The target is a DUF6894 domain-containing protein from Alphaproteobacteria.

Target sequence: MPHYHFNVHDGASTLDREGMFLADISAARRQAMLLAGALLEADTDKQRDGRPWLMEVTNQAGEALFRLDFKLTTNAFGPSAL

Starting antibody Fv, numbered sequentially along each chain: VH: QVQLQESGPGLVKPSETLSLTCTVSGGSITSAMISWGWIRQPPGKGLEWIGSILAGRKTTYNPSLKSRVTISVDTSKNQFSLKMNSMTAADTAVYYCARIDPYIDPDDGSLRGQYIGYWGQGTLVTVSS VL: QSALTQPPSVSGAPGQRVAISCTGSSANIGPDNYVHWYQQLPRTAPKLLIYGNDERPSGVPDRFSGSQSGTSASLVITGLQPEDEADYFCQSNVSGSYILVFGTGTKVTVL

In silico complex, binder last:
Amino acid sequence: MPHYHFNVHDGASTLDREGMFLADISAARRQAMLLAGALLEADTDKQRDGRPWLMEVTNQAGEALFRLDFKLTTNAFGPSAL
Amino acid sequence: QVQLQESGPGLVKPSETLSLTCTVSGGSITSAMISWGWIRQPPGKGLEWIGSILAGRKTTYNPSLKSRVTISVDTSKNQFSLKMNSMTAADTAVYYCARIDPYIDPDDGSLRGQYIGYWGQGTLVTVSS
Amino acid sequence: QSALTQPPSVSGAPGQRVAISCTGSSANIGPDNYVHWYQQLPRTAPKLLIYGNDERPSGVPDRFSGSQSGTSASLVITGLQPEDEADYFCQSNVSGSYILVFGTGTKVTVL
Repeated sequence: MPHYHFNVHDGASTLDREGMFLADISAARRQAMLLAGALLEADTDKQRDGRPWLMEVTNQAGEALFRLDFKLTTNAFGPSAL
Repeated sequence: QVQLQESGPGLVKPSETLSLTCTVSGGSITSAMISWGWIRQPPGKGLEWIGSILAGRKTTYNPSLKSRVTISVDTSKNQFSLKMNSMTAADTAVYYCARIDPYIDPDDGSLRGQYIGYWGQGTLVTVSS
Repeated sequence: QSALTQPPSVSGAPGQRVAISCTGSSANIGPDNYVHWYQQLPRTAPKLLIYGNDERPSGVPDRFSGSQSGTSASLVITGLQPEDEADYFCQSNVSGSYILVFGTGTKVTVL
């Protein structure tokens, strides 16, 4: 069963040293989405500043498999944000 | 071989704030998918979950206690802490720290709740004037 | 903050079978929310006994088994031993949340 690490980067890096065994990459994407949703819900004020938030999921060797990117753009209707 | 150790005062005066710390060894408090929590047990009574922190970032509290509870982390010391304001005699209990693991359905990868994989040994907190 | 309901006590002679019910609602037991069980020996911390409705951690004898049906769960002890005299708690989550809910607890007495 493959082993996945869910690393979070939002200005500071939080590395998931323990990781988790999951059946396949589809299971890893599901867990990444669930975890990201929970963590982003708790920290909505940081997203108002336009700070990037991402989760990088790696295998046991540290190779990146996929990532989730989230950015709340508070001035999306301001073409000056250009 | 995760181990959890509670520390803090055993005696608190009414209306004061309880402060407890849990030191974690054999695992990281910022591990993804892992929650770290506090449970209490009044003498001769049942278990009550107080709250927990997911991956060192997201706190969730028992709604009945939420107004007076704060859980925080110190990642440099691999510790998490409980503060509980306005203590009364009813808060006299053994306080446990815990590692709380997700149950992931092996068939479809769905989260089917959480369970407490590891308990600390507990620390008695007495609230007495 | 609704608790899961358990009988306050059950008893049996050595070698007998006892069962402990854990009754919840669709808000805390069901196909999305599995039940876990803890054994608390006298004057000790609880320990994990059953997780995911029916899974035993390493070191837990196979005379302990769990099941879940509808909004209820059951822990069964067969071949009851004197050392099984303890308090037993079920636990689940409130559906769709990270809120934990414990059962009211059951004292097992070995006669």

All structures and binding effects here are predictions, drawn from computer-built interfaces rather than from measurements.

The starting binder, our initial reference, is changed by heavy leucine 54 to threonine and heavy lysine 58 to arginine, both in CDR-H2. What follows for predicted binding is severe impairment. In the reference, Leu54 packs against target Leu35 and Leu39, while Lys58 lies along target Ala38 and Ala42 and forms a salt bridge with Glu41. The candidate cannot be placed reliably. Arginine keeps the charge, so the smaller, more polar threonine is the likelier culprit, though neither is tested alone.

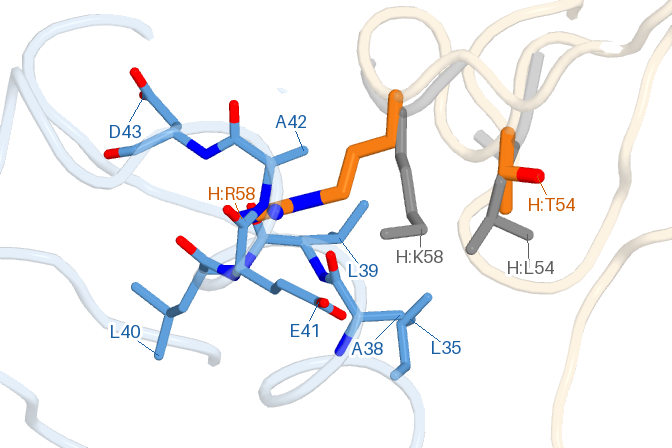
Heavy Thr54 and Arg58 are overlaid on the reference pose near target Leu35, Leu39 and Glu41, with old side chains gray, new ones orange and target residues blue. In every panel, a dashed line is a polar contact in that particular model; the discussion ignores those that don't recur across predictions.

In the heavy leucine 54 to phenylalanine variant, the binder's modelled hold on the target is far weaker. No convincing pose emerges. Phenylalanine is hydrophobic too, so the patch formed by target Leu35 and Leu39 probably selects for shape, favoring a branched chain over a rigid ring.

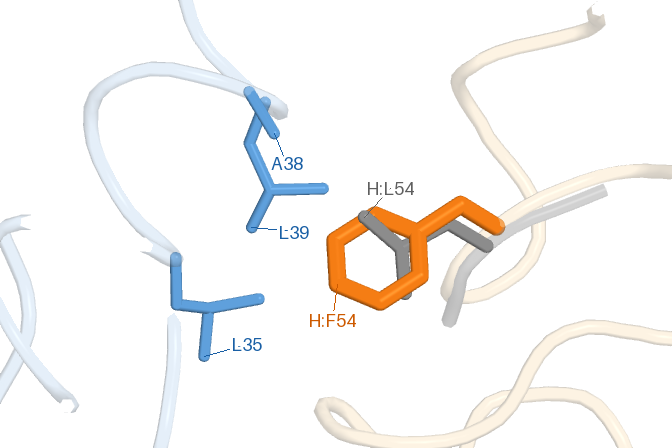
Heavy leucine 54 to phenylalanine is shown with target Leu35, Ala38 and Leu39.

Predicted binding, given heavy glycine 109 to tyrosine and heavy serine 110 to tyrosine in CDR-H3, drops sharply. In the reference, the Gly109 backbone hydrogen-bonds to target Gln31, and Ser110 grazes target Arg30 and Gln31. The candidate's placement is uncertain, but two large rings may crowd a loop that runs close to the target helix.

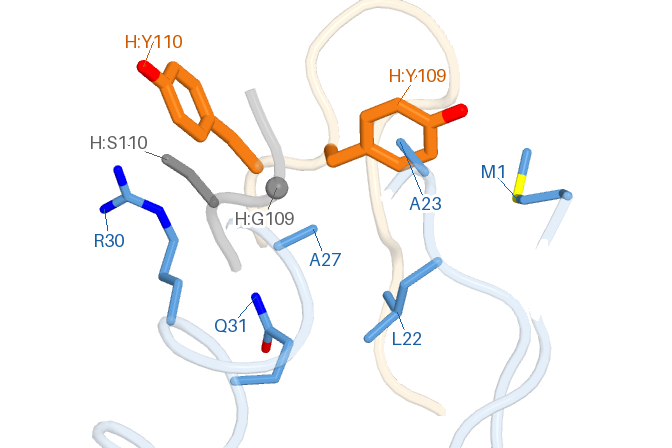
Heavy Tyr109 and Tyr110 are overlaid on the reference pose near target Ala27, Arg30 and Gln31.

CDR-H3 is changed by heavy isoleucine 104 to valine and heavy aspartate 107 to tyrosine. What follows for predicted binding is enhancement, and this candidate becomes the reference. Val104 keeps isoleucine's contact with target Gln31 and adds Met20. Asp107 has no stable partner, whereas Tyr107 packs against target Met1 and Ala23. Neighboring heavy Pro106 now also touches Met1 and makes a backbone hydrogen bond with Ala23. This new foothold apparently outweighs the contacts that heavy Thr30 and Ala32 lose with target Thr14, Phe6 and Asp16.

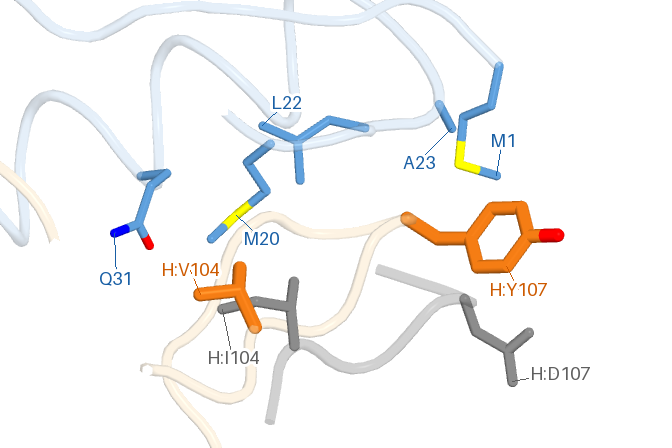
Heavy Val104 and Tyr107 are shown with target Met1, Met20, Ala23 and Gln31.

In the variant with heavy methionine 33 to phenylalanine, in CDR-H1, and heavy valine 104 to threonine, the computed hold is essentially unchanged, so the reference stays. Phe33 retains methionine's contacts with target Phe6, Met20 and Gln31, trading Asp16 for Leu35. Thr104, shaped much like valine, still meets target Met20 and Gln31. Similar packing plausibly explains the similar result.

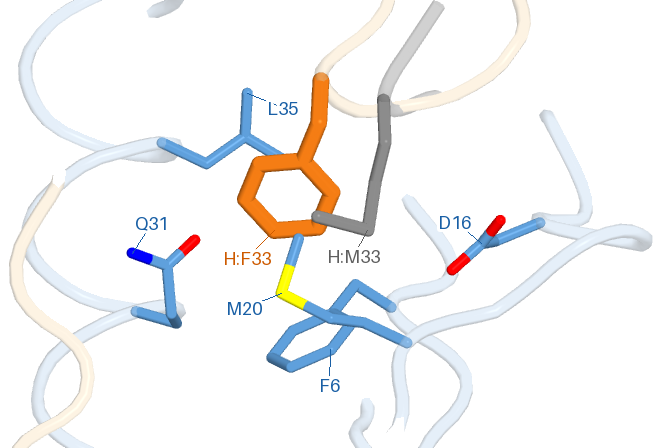
Heavy methionine 33 to phenylalanine is shown among target Phe6, Met20, Gln31 and Leu35.

Expected binding, given heavy threonine 30 to aspartate in CDR-H1 and heavy tyrosine 107 to asparagine, drops steeply. Thr30 only brushes target Thr14 and Leu15, but Tyr107 covers target Met1 and Ala23. No dependable pose is found. Losing the ring may be responsible, as may adding negative charge near target Asp16 and Glu18.

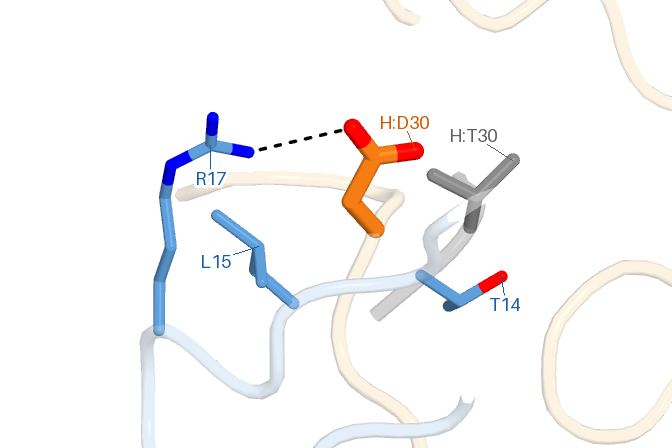
Heavy threonine 30 to aspartate is shown beside target Thr14, Leu15 and Arg17.

The binder is changed by heavy serine 31 to arginine in CDR-H1 and heavy leucine 111 to lysine in CDR-H3. What follows for predicted binding is impairment. Ser31 skims target Leu15 and Arg17, whereas Arg31 forms a salt bridge with target Glu18. Lys111 keeps leucine's faint contact with target Leu34 but leaves Gln31. These contacts do not explain the decline, and a new salt bridge evidently guarantees nothing.

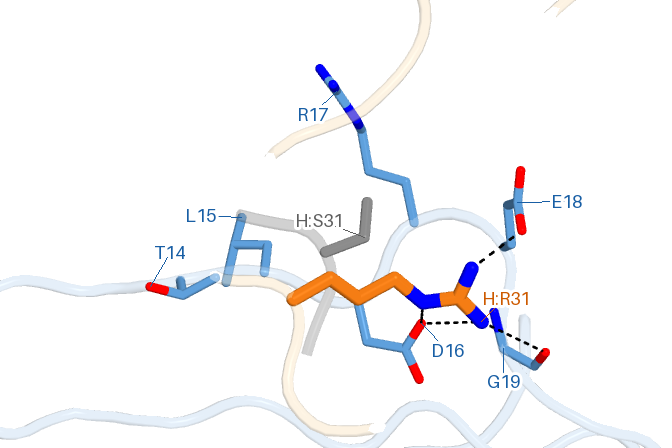
Heavy serine 31 to arginine is shown along the target loop containing Leu15, Arg17 and Glu18.

In the variant with heavy lysine 58 to isoleucine and heavy proline 106 to threonine, the modelled hold is much weaker. The complex has no trustworthy geometry. Isoleucine cannot replace the salt bridge to target Glu41, and threonine lacks the ring that may shape CDR-H3 against target Met1 and Ala23. Either loss could suffice.

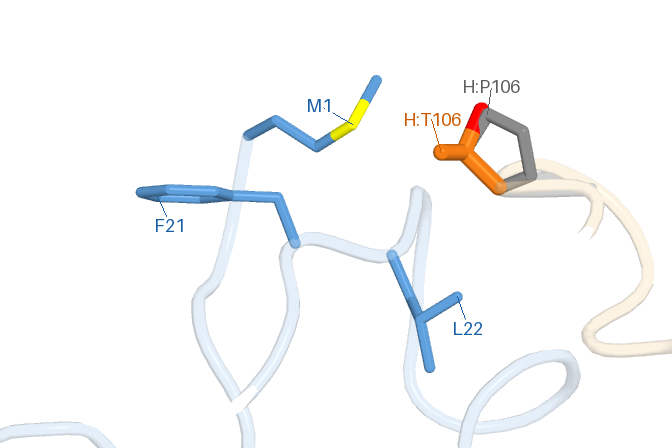
Heavy proline 106 to threonine is shown near target Met1, Phe21 and Leu22.

Predicted binding, given heavy methionine 33 to phenylalanine and heavy tyrosine 107 to aspartate, drops. Phe33 packs as it did in the earlier, neutral candidate, which points to position 107. Asp107 finds no lasting partner, heavy Pro106 releases target Met1 and Ala23, and heavy Val104 leaves target Gln31. Some starting contacts return in CDR-H1 and CDR-H2, apparently without compensating.

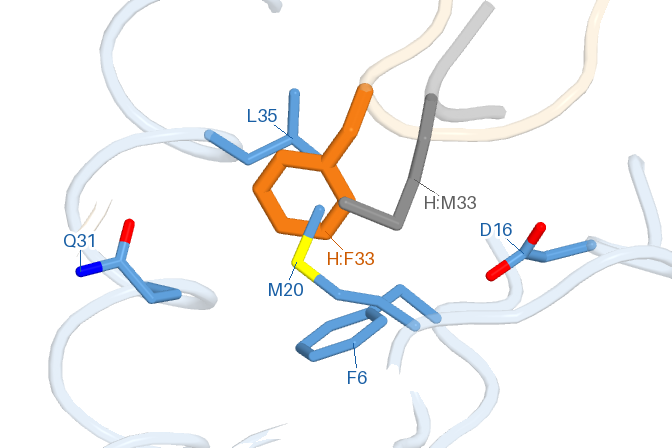
Heavy methionine 33 to phenylalanine is shown with target Phe6, Asp16, Met20 and Leu35.

The binder is changed by heavy serine 28 to aspartate in CDR-H1 and heavy leucine 54 to glutamate. What follows for computed binding is a large impairment. Ser28 only just reaches target Arg17, while Leu54 rests on target Leu39. The candidate's pose is unresolved. A charge against that hydrophobic surface is the likelier cause, consistent with the other replacements of Leu54.

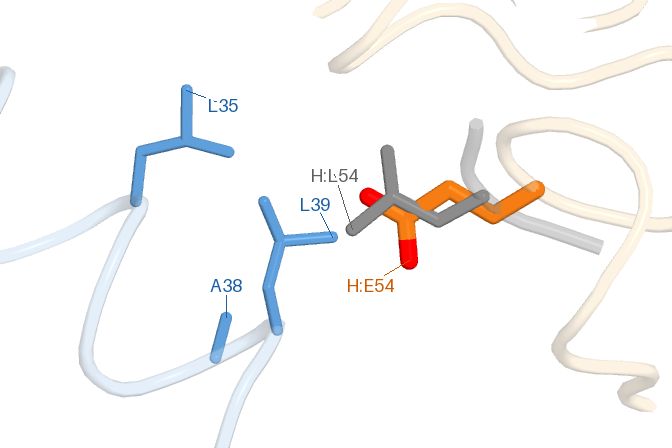
Heavy leucine 54 to glutamate is shown facing target Leu35, Ala38 and Leu39.

In the variant with heavy serine 31 to tyrosine and heavy alanine 55 to lysine, the latter in CDR-H2, the expected hold is far weaker. Both original residues touch the target lightly, Ser31 at Leu15 and Arg17, and Ala55 at Thr14 and Leu39. With no credible pose, we can only suspect that the larger side chains lack room.

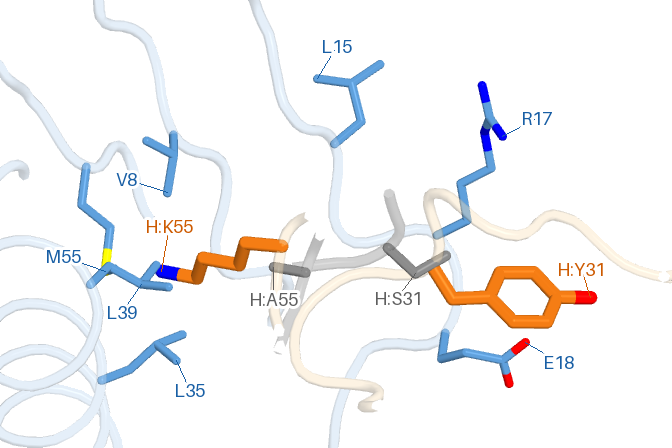
Heavy Tyr31 and Lys55 are overlaid on the reference pose near target Val8, Leu15, Arg17 and Leu39.

Predicted binding, given heavy glycine 109 to threonine alone, drops greatly. Gly109 sits lightly against target Ala27, Arg30, Gln31 and Leu34. Thr109 packs against Ala27 and makes a backbone hydrogen bond to Gln31, although heavy Val104 loses its contact with Gln31. That hardly explains so large a fall. Since the Tyr109 candidate also fares badly, the loop may need glycine's small size or backbone freedom.

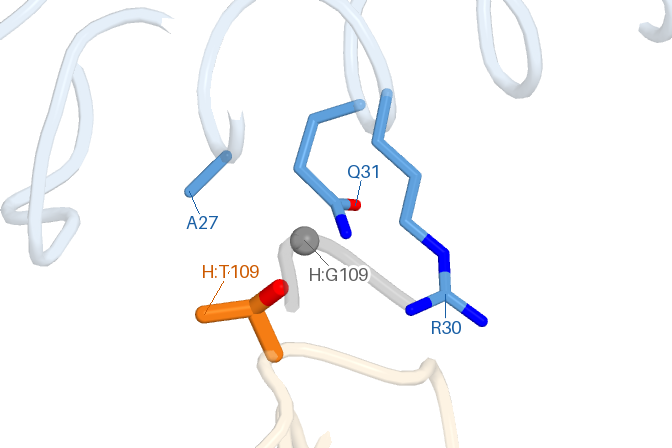
Heavy glycine 109 to threonine is shown with target Ala27, Arg30 and Gln31.

The binder is changed by heavy serine 28 to proline and light tyrosine 98 to aspartate, the latter in CDR-L3. What follows for predicted binding is no net effect, and neither mutation is kept. Pro28 firms up serine's slight contact with target Arg17, and heavy Ala32 gains a backbone hydrogen bond with target Leu15. However, light Asp98 gives up tyrosine's packing on target Ala38, and heavy Asp101 now lies near the like-charged target Glu18. Gains and losses may cancel.

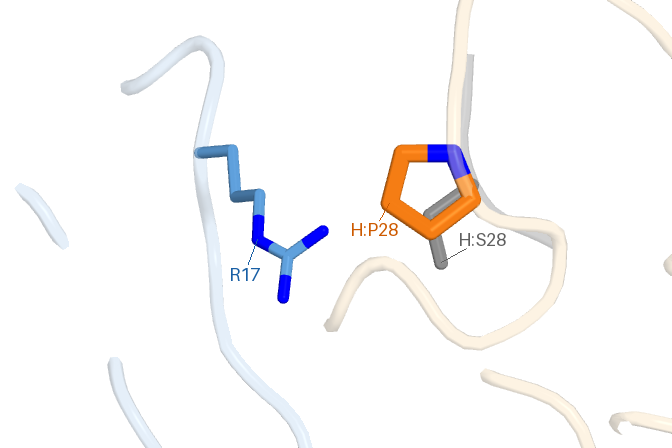
Heavy serine 28 to proline is shown beside target Arg17.

In the heavy leucine 111 to asparagine variant, the modelled hold is stronger, and this candidate becomes the reference. Leucine merely grazes target Gln31 and Leu34, whereas asparagine hydrogen-bonds to Gln31. With only one mutation, the credit is clear. A short amide seems to suit the target's amide better than leucine or the longer lysine does.

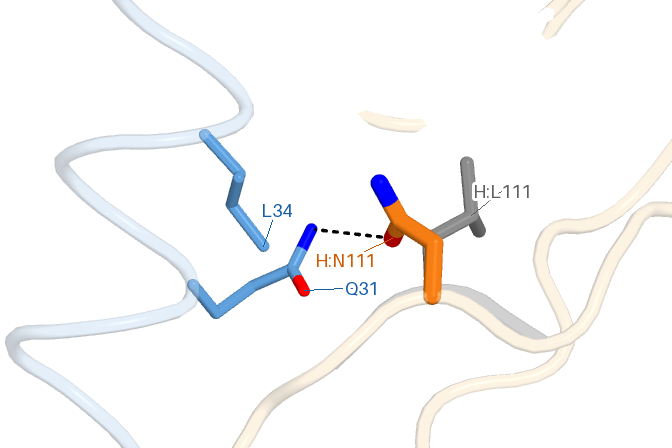
Heavy leucine 111 to asparagine is shown with target Gln31 and Leu34.

Computed binding, given heavy tyrosine 107 to aspartate and heavy serine 110 to leucine, drops markedly. Asp107 again abandons target Met1 and Ala23, and heavy Pro106 and Val104 lose packing too. Ser110 hydrogen-bonds to target Arg30 in this reference, which leucine's side chain cannot do. Heavy Leu54 also shifts from target Leu39 to Leu35. Weakening CDR-H3 at two points probably accounts for the decline.

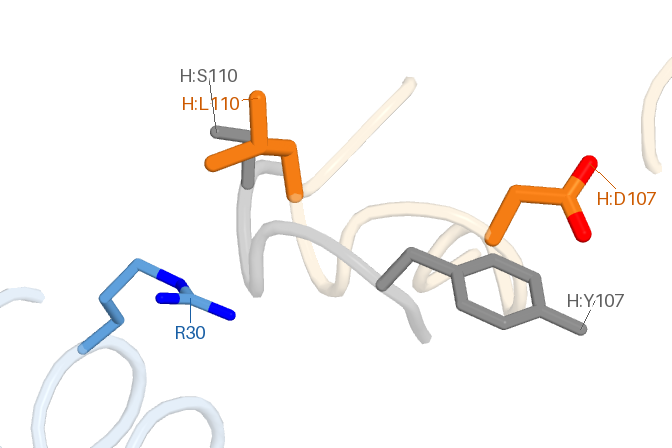
Heavy tyrosine 107 to aspartate and serine 110 to leucine are shown with target Arg30, the reference overlaid on the new pose.

CDR-H3 is changed by heavy aspartate 101 to histidine and heavy aspartate 108 to serine. What follows for predicted binding is enhancement, and both mutations are kept. Asp108 only brushes target Ala27 and Arg30, whereas Ser108 hydrogen-bonds to Arg30 through the backbone. Heavy Met33 also regains target Leu35. Position 101 has no steady contact either way, though removing its charge may ease repulsion from target Glu18. The two contributions cannot be separated.

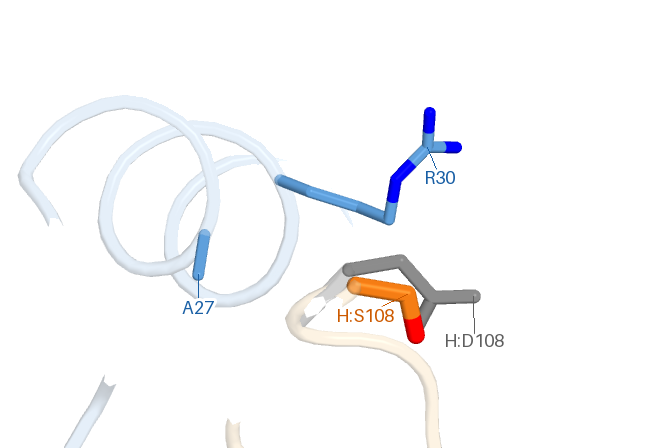
Heavy aspartate 108 to serine is shown with target Ala27 and Arg30.

This candidate is the best overall, with a confidently modelled interface and far better predicted binding than the start. Its new residues, all in CDR-H3, are His101, Val104, Tyr107, Ser108 and Asn111.

Final sequence: VH: QVQLQESGPGLVKPSETLSLTCTVSGGSITSAMISWGWIRQPPGKGLEWIGSILAGRKTTYNPSLKSRVTISVDTSKNQFSLKMNSMTAADTAVYYCARIHPYVDPYSGSNRGQYIGYWGQGTLVTVSS VL: QSALTQPPSVSGAPGQRVAISCTGSSANIGPDNYVHWYQQLPRTAPKLLIYGNDERPSGVPDRFSGSQSGTSASLVITGLQPEDEADYFCQSNVSGSYILVFGTGTKVTVL

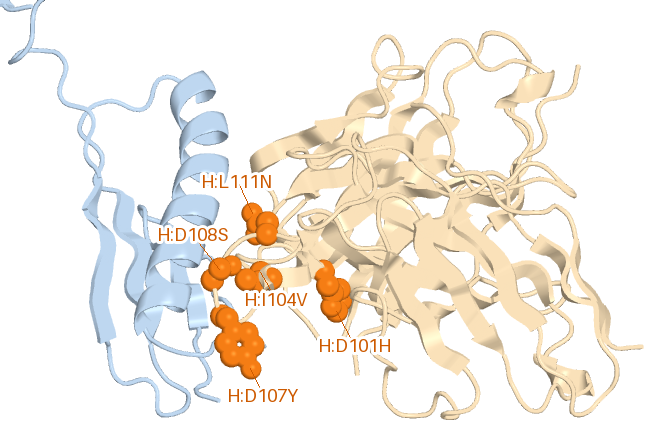
The final complex is shown with the target pale blue, the binder pale orange and the mutated side chains as orange spheres.

For this target, the predictions favor hydrophobic packing bordered by well-placed polar groups. Heavy 54 prefers leucine against target Leu39. Heavy 33 takes methionine, or apparently phenylalanine, among target Phe6, Met20 and Leu35, with a compact residue at heavy 104 nearby. Heavy Pro106 and Tyr107 hold target Met1 and Ala23. Along target Arg30 and Gln31, small residues are favored: serine at heavy 108 and 110, glycine at 109 and asparagine at 111. Heavy Arg57, Lys58 and Arg99 pair with target Asp10, Glu41 and Glu18, respectively, although neither arginine is ever varied. Light Tyr98 touches target Ala38 but may be dispensable.

The predictions argue against replacing heavy Leu54, putting a small polar residue at heavy 107 or enlarging heavy Gly109. They also suggest caution with bulky side chains at heavy 31, 55 and 110, where a light contact need not mean spare room.